Antibody variants against the RNA-binding protein Hfq

The target is the RNA-binding protein Hfq from Microvirga: MSAQSISTLQDTFLKHLRDNRGEVTIFLANGIRLQGQIKSFDNFTVQLVRGNGTQIVYKHAISAIHPVEPVELTDPASLG

The starting binder is an antibody Fv, its heavy (H:) and light (L:) chains each numbered sequentially: VH: EVTLKESGPALVKPTQTLTLTCTFSGFSLSTRYFSVGWIRQPPGKALEWLANIYSSDLKFYNPSLKNRLTISKDTSKNQVVLTMTNMDPVDTATYYCARESDFAMDVWGQGTMVTVSS VL: DIQMTQSPSSLSASVGDRVTITCLASEDILNELAWYQQKPGKAPKLLIYAADKLQSGVPSRFSGSGSGTDYTLTISSLQPEDFATYYCQQGLVFPLTFGGGTKVEIK

Modelled complex:
């Protein structure tokens, strides 16, 4: 077993938010807040869309993400 | 229909601590996502934001007042509470609670007038 | 902190007039701007959010426009019940900040 076969809690959370297509609020470390749907993400960035606008948000600038609906996260490694 | 109501003392002496309670009707703070803010308005003057609390317990405070403000929630009572220490006559204002949606305050309480004087 | 500068501070207009109120932000607020109406002795009422979105139950004579730092509230045909003070508010970043208000008086 290797780190490559184990998904992180962060990736599981982002995947659920993307797949549910729900509205989220992203809080940035500098105090700015952004609202929209998570369209995609990679190791370093999150793509946030709102109406016709899109933003690329760097993960290291994010302090919190609030979904509208509660999300229960399951560690992918524990599911085997 | 969602309604909010502020409660607390109408008169406070200088240096005392003000505690205001915002009670929700028609909306459950224990089961719903929310963001609730407090805003004040001195007589004849503009609105001033004080604090917000989220259902996650994330909190934000006006930095000019941050050492004097505490915001909390009691979701079992459907309430949000604001505490402001060391009151001064310049803090005389109407205090509102409001629910935030889409980065704007879409539902407001009626407001409660708080006078700070000896 | 983002400062919101509202103009004019007051105006007088007749029923039926087109009224515009402007709000300038000290920085780009990415259309996160709200407009409120406040009548004497009452709480503010949300009119417009996200710069140009009309709140449910608000008459269509109210509209919002603008982008970046420059925003406008328009009342296309002023009615007697529109006598009030109007406030803008940026919602992009804490601390949330309001404009100084515009008092609209009916001639």
């Amino acid at each position: 077993m290797s780190a490559q076969s184990i998904s992180t809690l962060q990736d599981t959370f982002l995947k659920h938010l993307r797949d549910n297509r729900g509205e989220v609020t992203i809080f940035l470390a500098n105090g700015i807040r952004l609202q929209g749907q998570i369209k995609s993400f990679d190791n370093f960035t999150v793509q946030l869309v709102r109406g016709n606008g899109t933003q690329i948000v760097y993960k290291h600038a994010i302090s919190a993400i609030h979904p509208v609906e509660p999300v229960e996260l399951t560690d992918p490694a524990s599911l085997g | 229909e969602v309604t909010l109501k502020e409660s607390g003392p109408a008169l406070v002496k200088p240096t005392q601590t003000l505690t205001l309670t915002c009670t929700f009707s028609g909306f459950s703070l224990s089961t719903r996502y929310f963001s609730v803010g407090w805003i004040r308005q001195p007589p004849g003057k503009a609105l001033e934001w004080l604090a917000n609390i989220y259902s996650s317990d994330l909190k934000f405070y006006n930095p000019s007042l941050k050492n004097r403000l505490t915001i909390s929630k009691d979701t079992s009572k459907n309430q949000v509470v604001l505490t402001m220490t060391n009151m001064d006559p310049v803090d005389t204002a109407t205090y509102y609670c409001a629910r935030e949606s889409d980065f704007a305050m879409d539902v407001w309480g009626q407001g409660t007038m708080v006078t700070v004087s000896s | 902190d983002i400062q919101m500068t509202q103009s004019p501070s007051s105006l007088s207009a007749s029923v039926g007039d087109r009224v515009t109120i402007t709000c300038l932000a000290s920085e780009d607020i990415l259309n996160e701007l709200a407009w409120y109406q406040q009548k004497p002795g009452k709480a503010p009422k949300l009119l417009i959010y996200a710069a140009d979105k009309l709140q449910s139950g608000v008459p269509s004579r109210f509209s919002g426009s603008g982008s970046g730092t420059d925003y406008t509230l328009t009342i296309s045909s002023l009615q007697p019940e529109d006598f009030a003070t109007y406030y803008c508010q940026q919602g992009l970043v804490f601390p949330l900040t309001f404009g100084g208000g515009t008092k609209v008086e009916i001639k």

All structures here are computed models of binder and target together, so every outcome is a prediction rather than a measurement.

Q: With the starting design as the baseline, what does H:Phe103Val in CDR-H3 do?

A: It is predicted to be deleterious. H:Phe103 lies against the target's strand residues Thr25, Arg33, Leu34 and Gln35, whereas valine reaches only Arg33 and Gln35. The short, branched side chain probably fits this surface less well than the flat phenyl ring. The baseline stays.

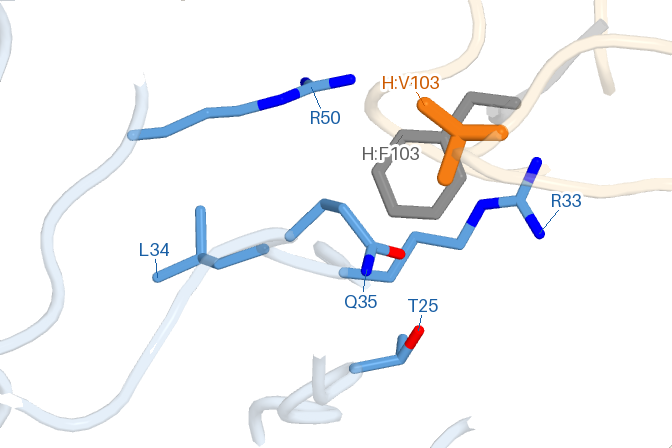
H:Phe103Val, with the old side chain in gray, the new one in orange, and target Thr25, Arg33, Leu34, Gln35 and Arg50 in blue. Each close-up shows one of several predicted models, with close polar atoms joined by dashes; the description keeps to bonds found in a majority of the models.

Q: How does H:Tyr54Val/H:Phe103Gln, spanning CDR-H2 and CDR-H3, fare?

A: The pair is predicted to be deleterious and is dropped. H:Val54 still touches target Phe27 and His66 but cannot make tyrosine's hydrogen bond to Arg33. H:Gln103 keeps only the packing against Arg33, and H:Leu58 loses touch with His66. Either edit, or both, could be responsible.

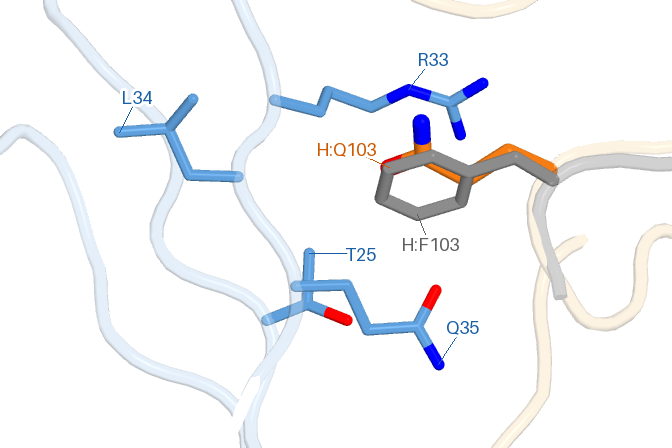
H:Phe103Gln beside target Thr25, Arg33, Leu34 and Gln35.

Q: What follows from H:Glu100Asp in CDR-H3?

A: This edit is predicted to be beneficial, and it joins the baseline. Both acids form a salt bridge with target Arg33, while nearby H:Asp102 no longer sits close to the like charge of target Glu23. Aspartate, shorter by a methylene, may hold the bridge with less flexibility or let the loop settle more comfortably.

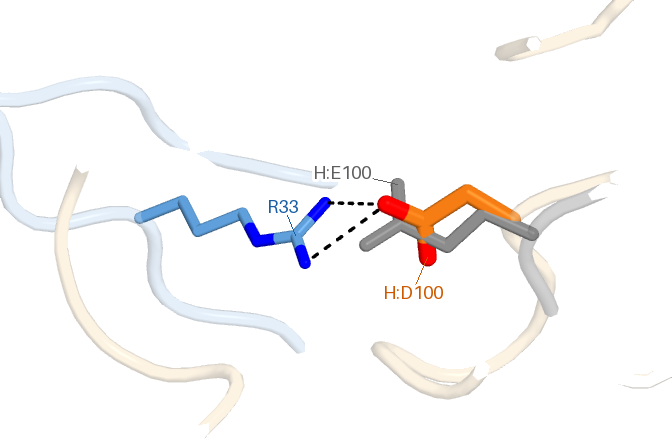
H:Glu100Asp with target Arg33.

Q: And H:Ala104Gly, further along that loop?

A: The prediction is deleterious, so alanine stays. Neither residue has a steady contact with the target, leaving the result unexplained by contacts. Glycine's extra backbone freedom might loosen the loop.

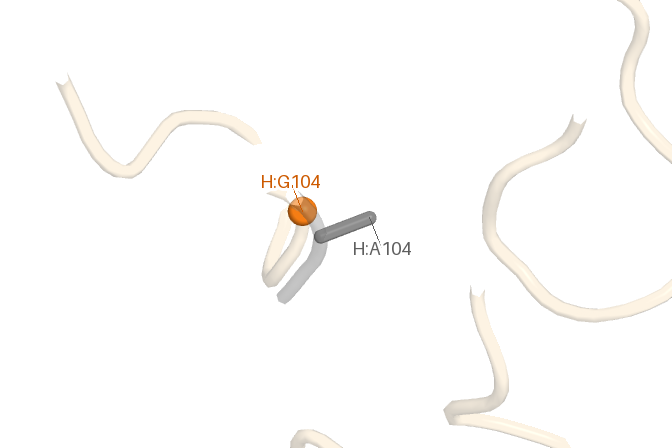
H:Ala104Gly, with no target residue near enough to be drawn.

Q: What happens with H:Leu58Asp in CDR-H2?

A: It is predicted to be deleterious. Leucine rests against the rings of target Phe27 and His66, and aspartate trades that packing for a hydrogen bond to His66. H:Asp102 also gains a hydrogen bond to target Gln35, but these polar contacts apparently do not repay the loss of nonpolar cover. Leucine is retained.

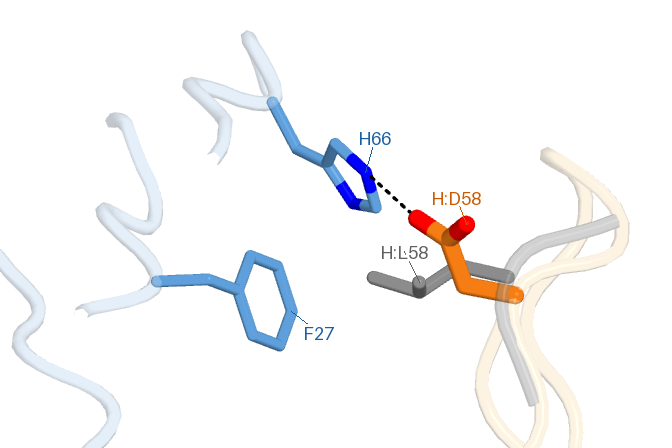
H:Leu58Asp next to target Phe27 and His66.

Q: Turning to the light chain, what about L:Phe94Trp in CDR-L3?

A: The variant is predicted to be beneficial and becomes the baseline. Tryptophan preserves the backbone hydrogen bond with target Gly31 and the packing against Arg33, and its larger ring system also covers Gly31. Elsewhere, H:Arg32 gains a salt bridge with target Glu69, and H:Tyr33 reaches Pro67 and Glu69. Packing fades between H:Leu58 and His66, and between L:Val93 and both Gly31 and Ile32. The broader ring plausibly helps, though these wider shifts may contribute.

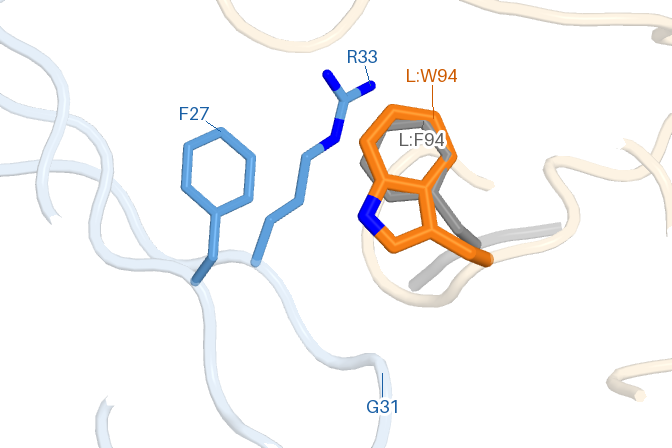
L:Phe94Trp near target Phe27, Gly31 and Arg33, with the old binder overlaid on the new pose.

Q: How does H:Thr31Tyr/H:Phe60Leu, in CDR-H1 and CDR-H2, compare?

A: It is predicted to be strongly deleterious, and neither edit is kept. Neither threonine nor tyrosine at H:31 steadily touches the target, while H:Leu60 gives up phenylalanine's contact with target Phe27. The recent contacts of H:Arg32 and H:Tyr33 around target Pro67 and Glu69 also vanish, although L:Val93 regains Ile32. Lost aromatic packing is a likely contributor, but this variant cannot separate the edits.

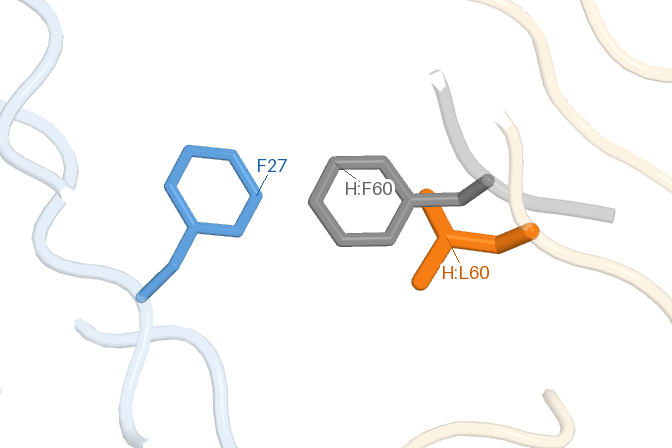
H:Phe60Leu with target Phe27.

Q: What is the effect of L:Trp94Thr?

A: A strongly deleterious effect is predicted, so tryptophan stays. The backbone hydrogen bond with target Gly31 survives, but the packing against Gly31 and Arg33 goes. L:Val93 settles back onto Gly31 and Ile32 without rescuing the variant, which suggests that the aromatic surface at L:94 matters greatly.

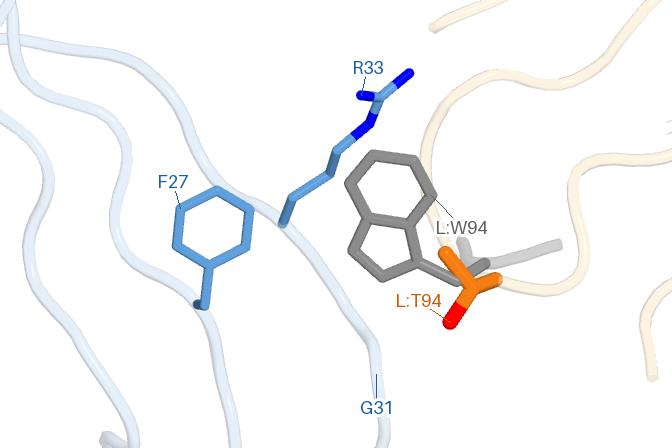
L:Trp94Thr beside target Phe27, Gly31 and Arg33.

Q: What comes of H:Asp102Glu/L:Val93Ser, in CDR-H3 and CDR-L3?

A: Together they are predicted to be beneficial, and both enter the baseline. In the preceding baseline's model, H:Asp102 is again near the negative charge of target Glu23; glutamate avoids this and makes a backbone hydrogen bond to Gln35. L:Val93 only grazes target Gly31 and Ile32, whereas serine hydrogen-bonds to the Gly31 backbone. H:Leu58 recovers His66, while the CDR-H1 contacts with Pro67 and Glu69 are lost. Less repulsion and better polar pairing could both help, but neither edit is tested alone.

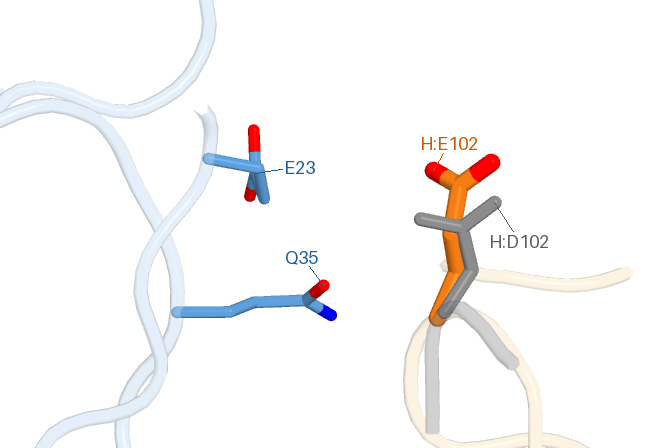
H:Asp102Glu with target Glu23 and Gln35.

Q: What does adding a hydroxyl through H:Phe103Tyr do?

A: It is predicted to be strongly deleterious. Tyrosine hydrogen-bonds to target Glu23 but abandons the packing against Thr25, Arg33, Leu34 and Gln35. L:Glu32 also loses its hydrogen bond to Gln35, though H:Tyr33 picks up Pro67. The hydroxyl may not be accommodated where the phenyl ring sits. Phenylalanine remains.

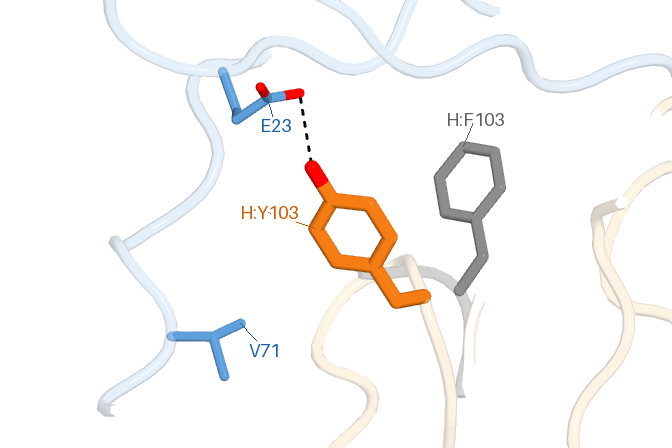
H:Phe103Tyr near target Glu23 and Val71, with the old binder overlaid on the new pose.

Q: Back in CDR-H2, how does H:Tyr54Arg fare?

A: This edit is predicted to be strongly deleterious and is set aside. Tyrosine lies against target Phe27 and His66 and hydrogen-bonds to Arg33. The variant cannot be placed reliably on the target, so its contacts are unknown. A positive charge near Arg33, on top of losing the ring, is a plausible cause.

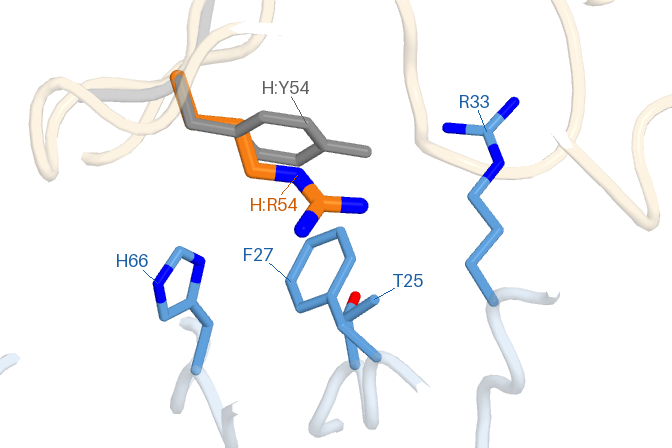
H:Tyr54Arg overlaid on the earlier design's pose, with target Thr25, Phe27, Arg33 and His66.

Q: And H:Asp100Ser in CDR-H3?

A: Serine is predicted to be strongly deleterious, leaving the baseline as it is. The modelled complex is too uncertain to read contacts from, but an uncharged side chain cannot replace aspartate's salt bridge with target Arg33. That charge pair probably anchors the interface.

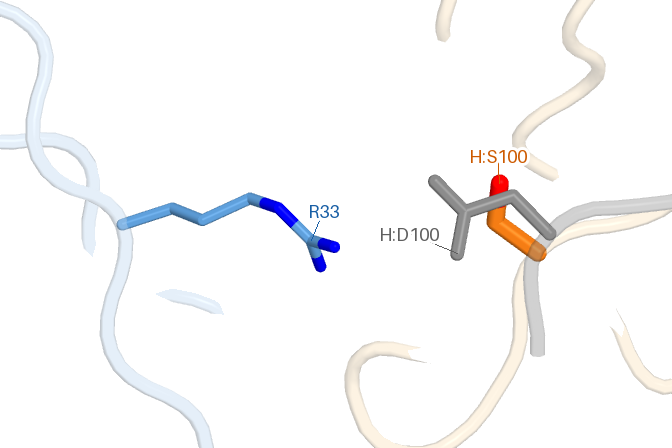
H:Asp100Ser with target Arg33.

Q: What happens with H:Tyr33Ser in CDR-H1?

A: The change is predicted to be neutral and is not carried forward. Tyrosine packs against target His66 and Val68. Serine instead hydrogen-bonds to His66 and the backbone of Pro67 and Val68, and touches Glu69. Meanwhile H:Ser56 and H:Leu58 stop packing against His66, and H:Leu58 meets target Ala64. The gains and losses seem to cancel.

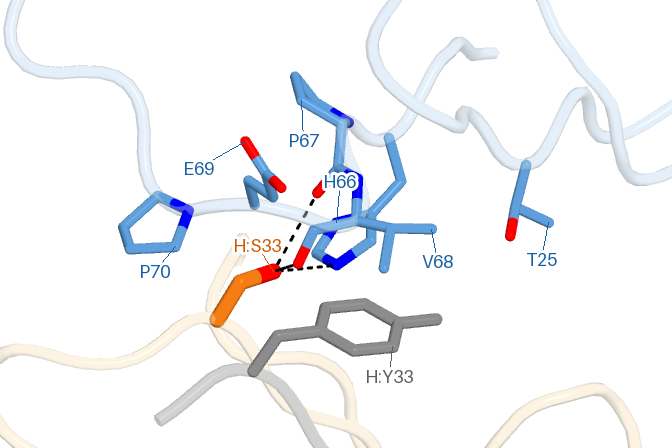
H:Tyr33Ser among target Thr25, His66, Pro67, Val68, Glu69 and Pro70.

Q: How does H:Tyr54Asp compare with the baseline?

A: It is predicted to be deleterious, so tyrosine stays. Aspartate hydrogen-bonds to target His66 but loses the packing against Phe27 and His66 and the bond to Arg33. L:Leu96 also loses contact with Arg33. The site appears to suit a ring that both packs and carries a polar group out to the arginine.

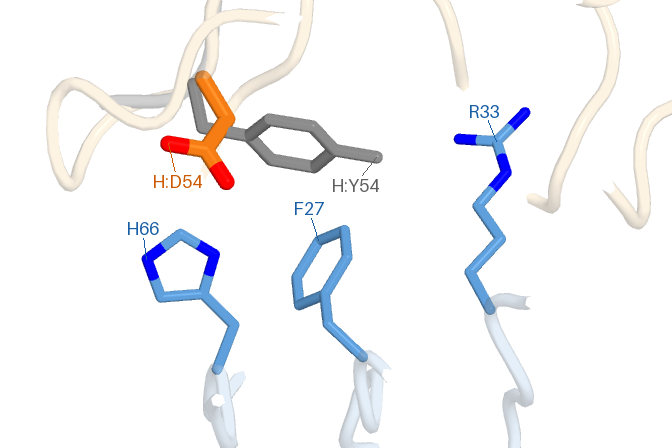
H:Tyr54Asp beside target Phe27, Arg33 and His66.

Q: What about H:Phe103Trp?

A: Tryptophan here is predicted to be strongly deleterious and is not adopted. Like phenylalanine, it contacts target Thr25, Arg33, Leu34 and Gln35, and it adds a hydrogen bond to the Arg33 backbone, while H:Glu102 loses its backbone bond to Gln35. That exchange hardly explains so large a penalty. The bulkier ring may strain a closely fitted site.

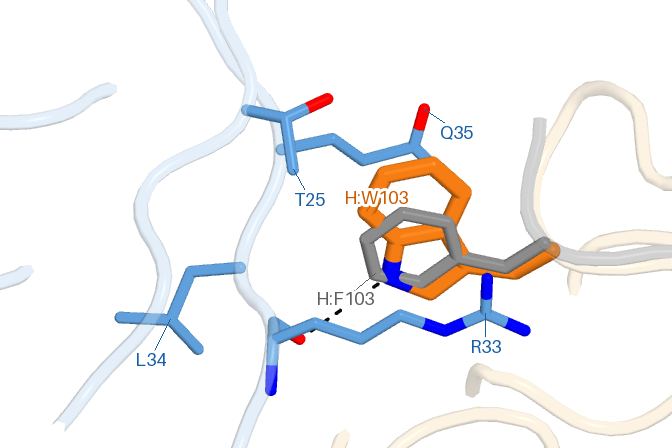
H:Phe103Trp with target Thr25, Arg33, Leu34 and Gln35.

Q: What does H:Phe60Leu do on its own?

A: Alone it is predicted to be deleterious, and the baseline stands. Leucine fails to hold phenylalanine's contact with target Phe27, and L:Leu96 slips off Arg33. This supports a role for ring-to-ring packing. The earlier pairing with H:Thr31Tyr carries a larger penalty, but on a different baseline, so the difference cannot be assigned firmly to that edit.

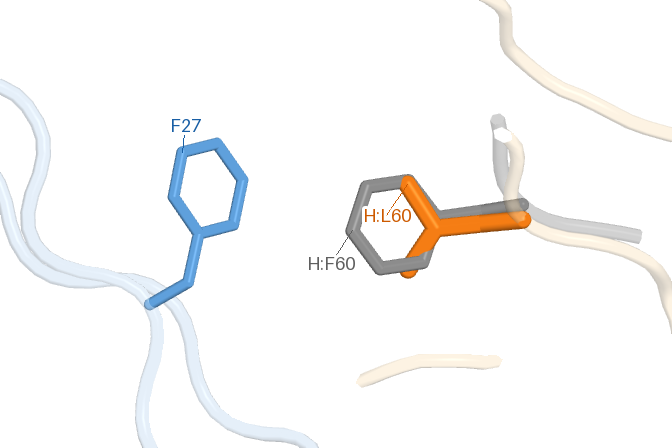
H:Phe60Leu as a single edit, beside target Phe27.

The best design overall carries H:Glu100Asp/H:Asp102Glu/L:Val93Ser/L:Phe94Trp. Relative to the start, this set is predicted to be strongly beneficial, with moderate confidence in the modelled interface.

Its sequence is: VH: EVTLKESGPALVKPTQTLTLTCTFSGFSLSTRYFSVGWIRQPPGKALEWLANIYSSDLKFYNPSLKNRLTISKDTSKNQVVLTMTNMDPVDTATYYCARDSEFAMDVWGQGTMVTVSS VL: DIQMTQSPSSLSASVGDRVTITCLASEDILNELAWYQQKPGKAPKLLIYAADKLQSGVPSRFSGSGSGTDYTLTISSLQPEDFATYYCQQGLSWPLTFGGGTKVEIK

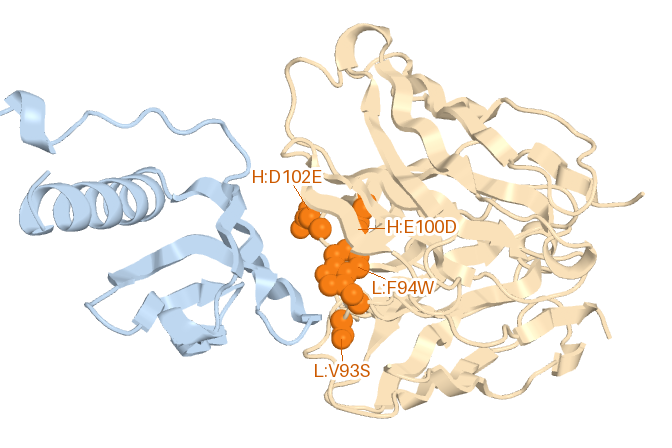
The whole final complex, with the target in pale blue, the binder in pale orange, and side chains that differ from the start as orange spheres.

What, then, does Hfq want from a binder? The predictions favor surrounding target Arg33 with an acid at H:100, preferably aspartate, a tyrosine at H:54 and a broad aromatic ring at L:94, preferably tryptophan. In the final model, L:Gly91 and L:Leu92 add backbone hydrogen bonds to that arginine, and L:Leu96 rests against it. At H:103, phenylalanine suits the adjoining strand surface better than any replacement tried.

Over target Phe27 and His66, the predictions favor aromatic and nonpolar cover from H:Tyr54, H:Leu58 and H:Phe60. They also favor H:Glu102 and L:Ser93 as a pair, bonding to target Gln35 and Gly31, alongside the unedited salt bridge from L:Glu32 to target Arg50. H:33 is more forgiving, accepting tyrosine or serine.

The predictions argue against removing the charge at H:100, putting either charge at H:54, shrinking or enlarging H:Phe103, and giving up the packing side chains at H:58, H:60 or L:94. Where a side chain already fits these strands well, a new hydrogen bond is not expected to make up for disturbing it.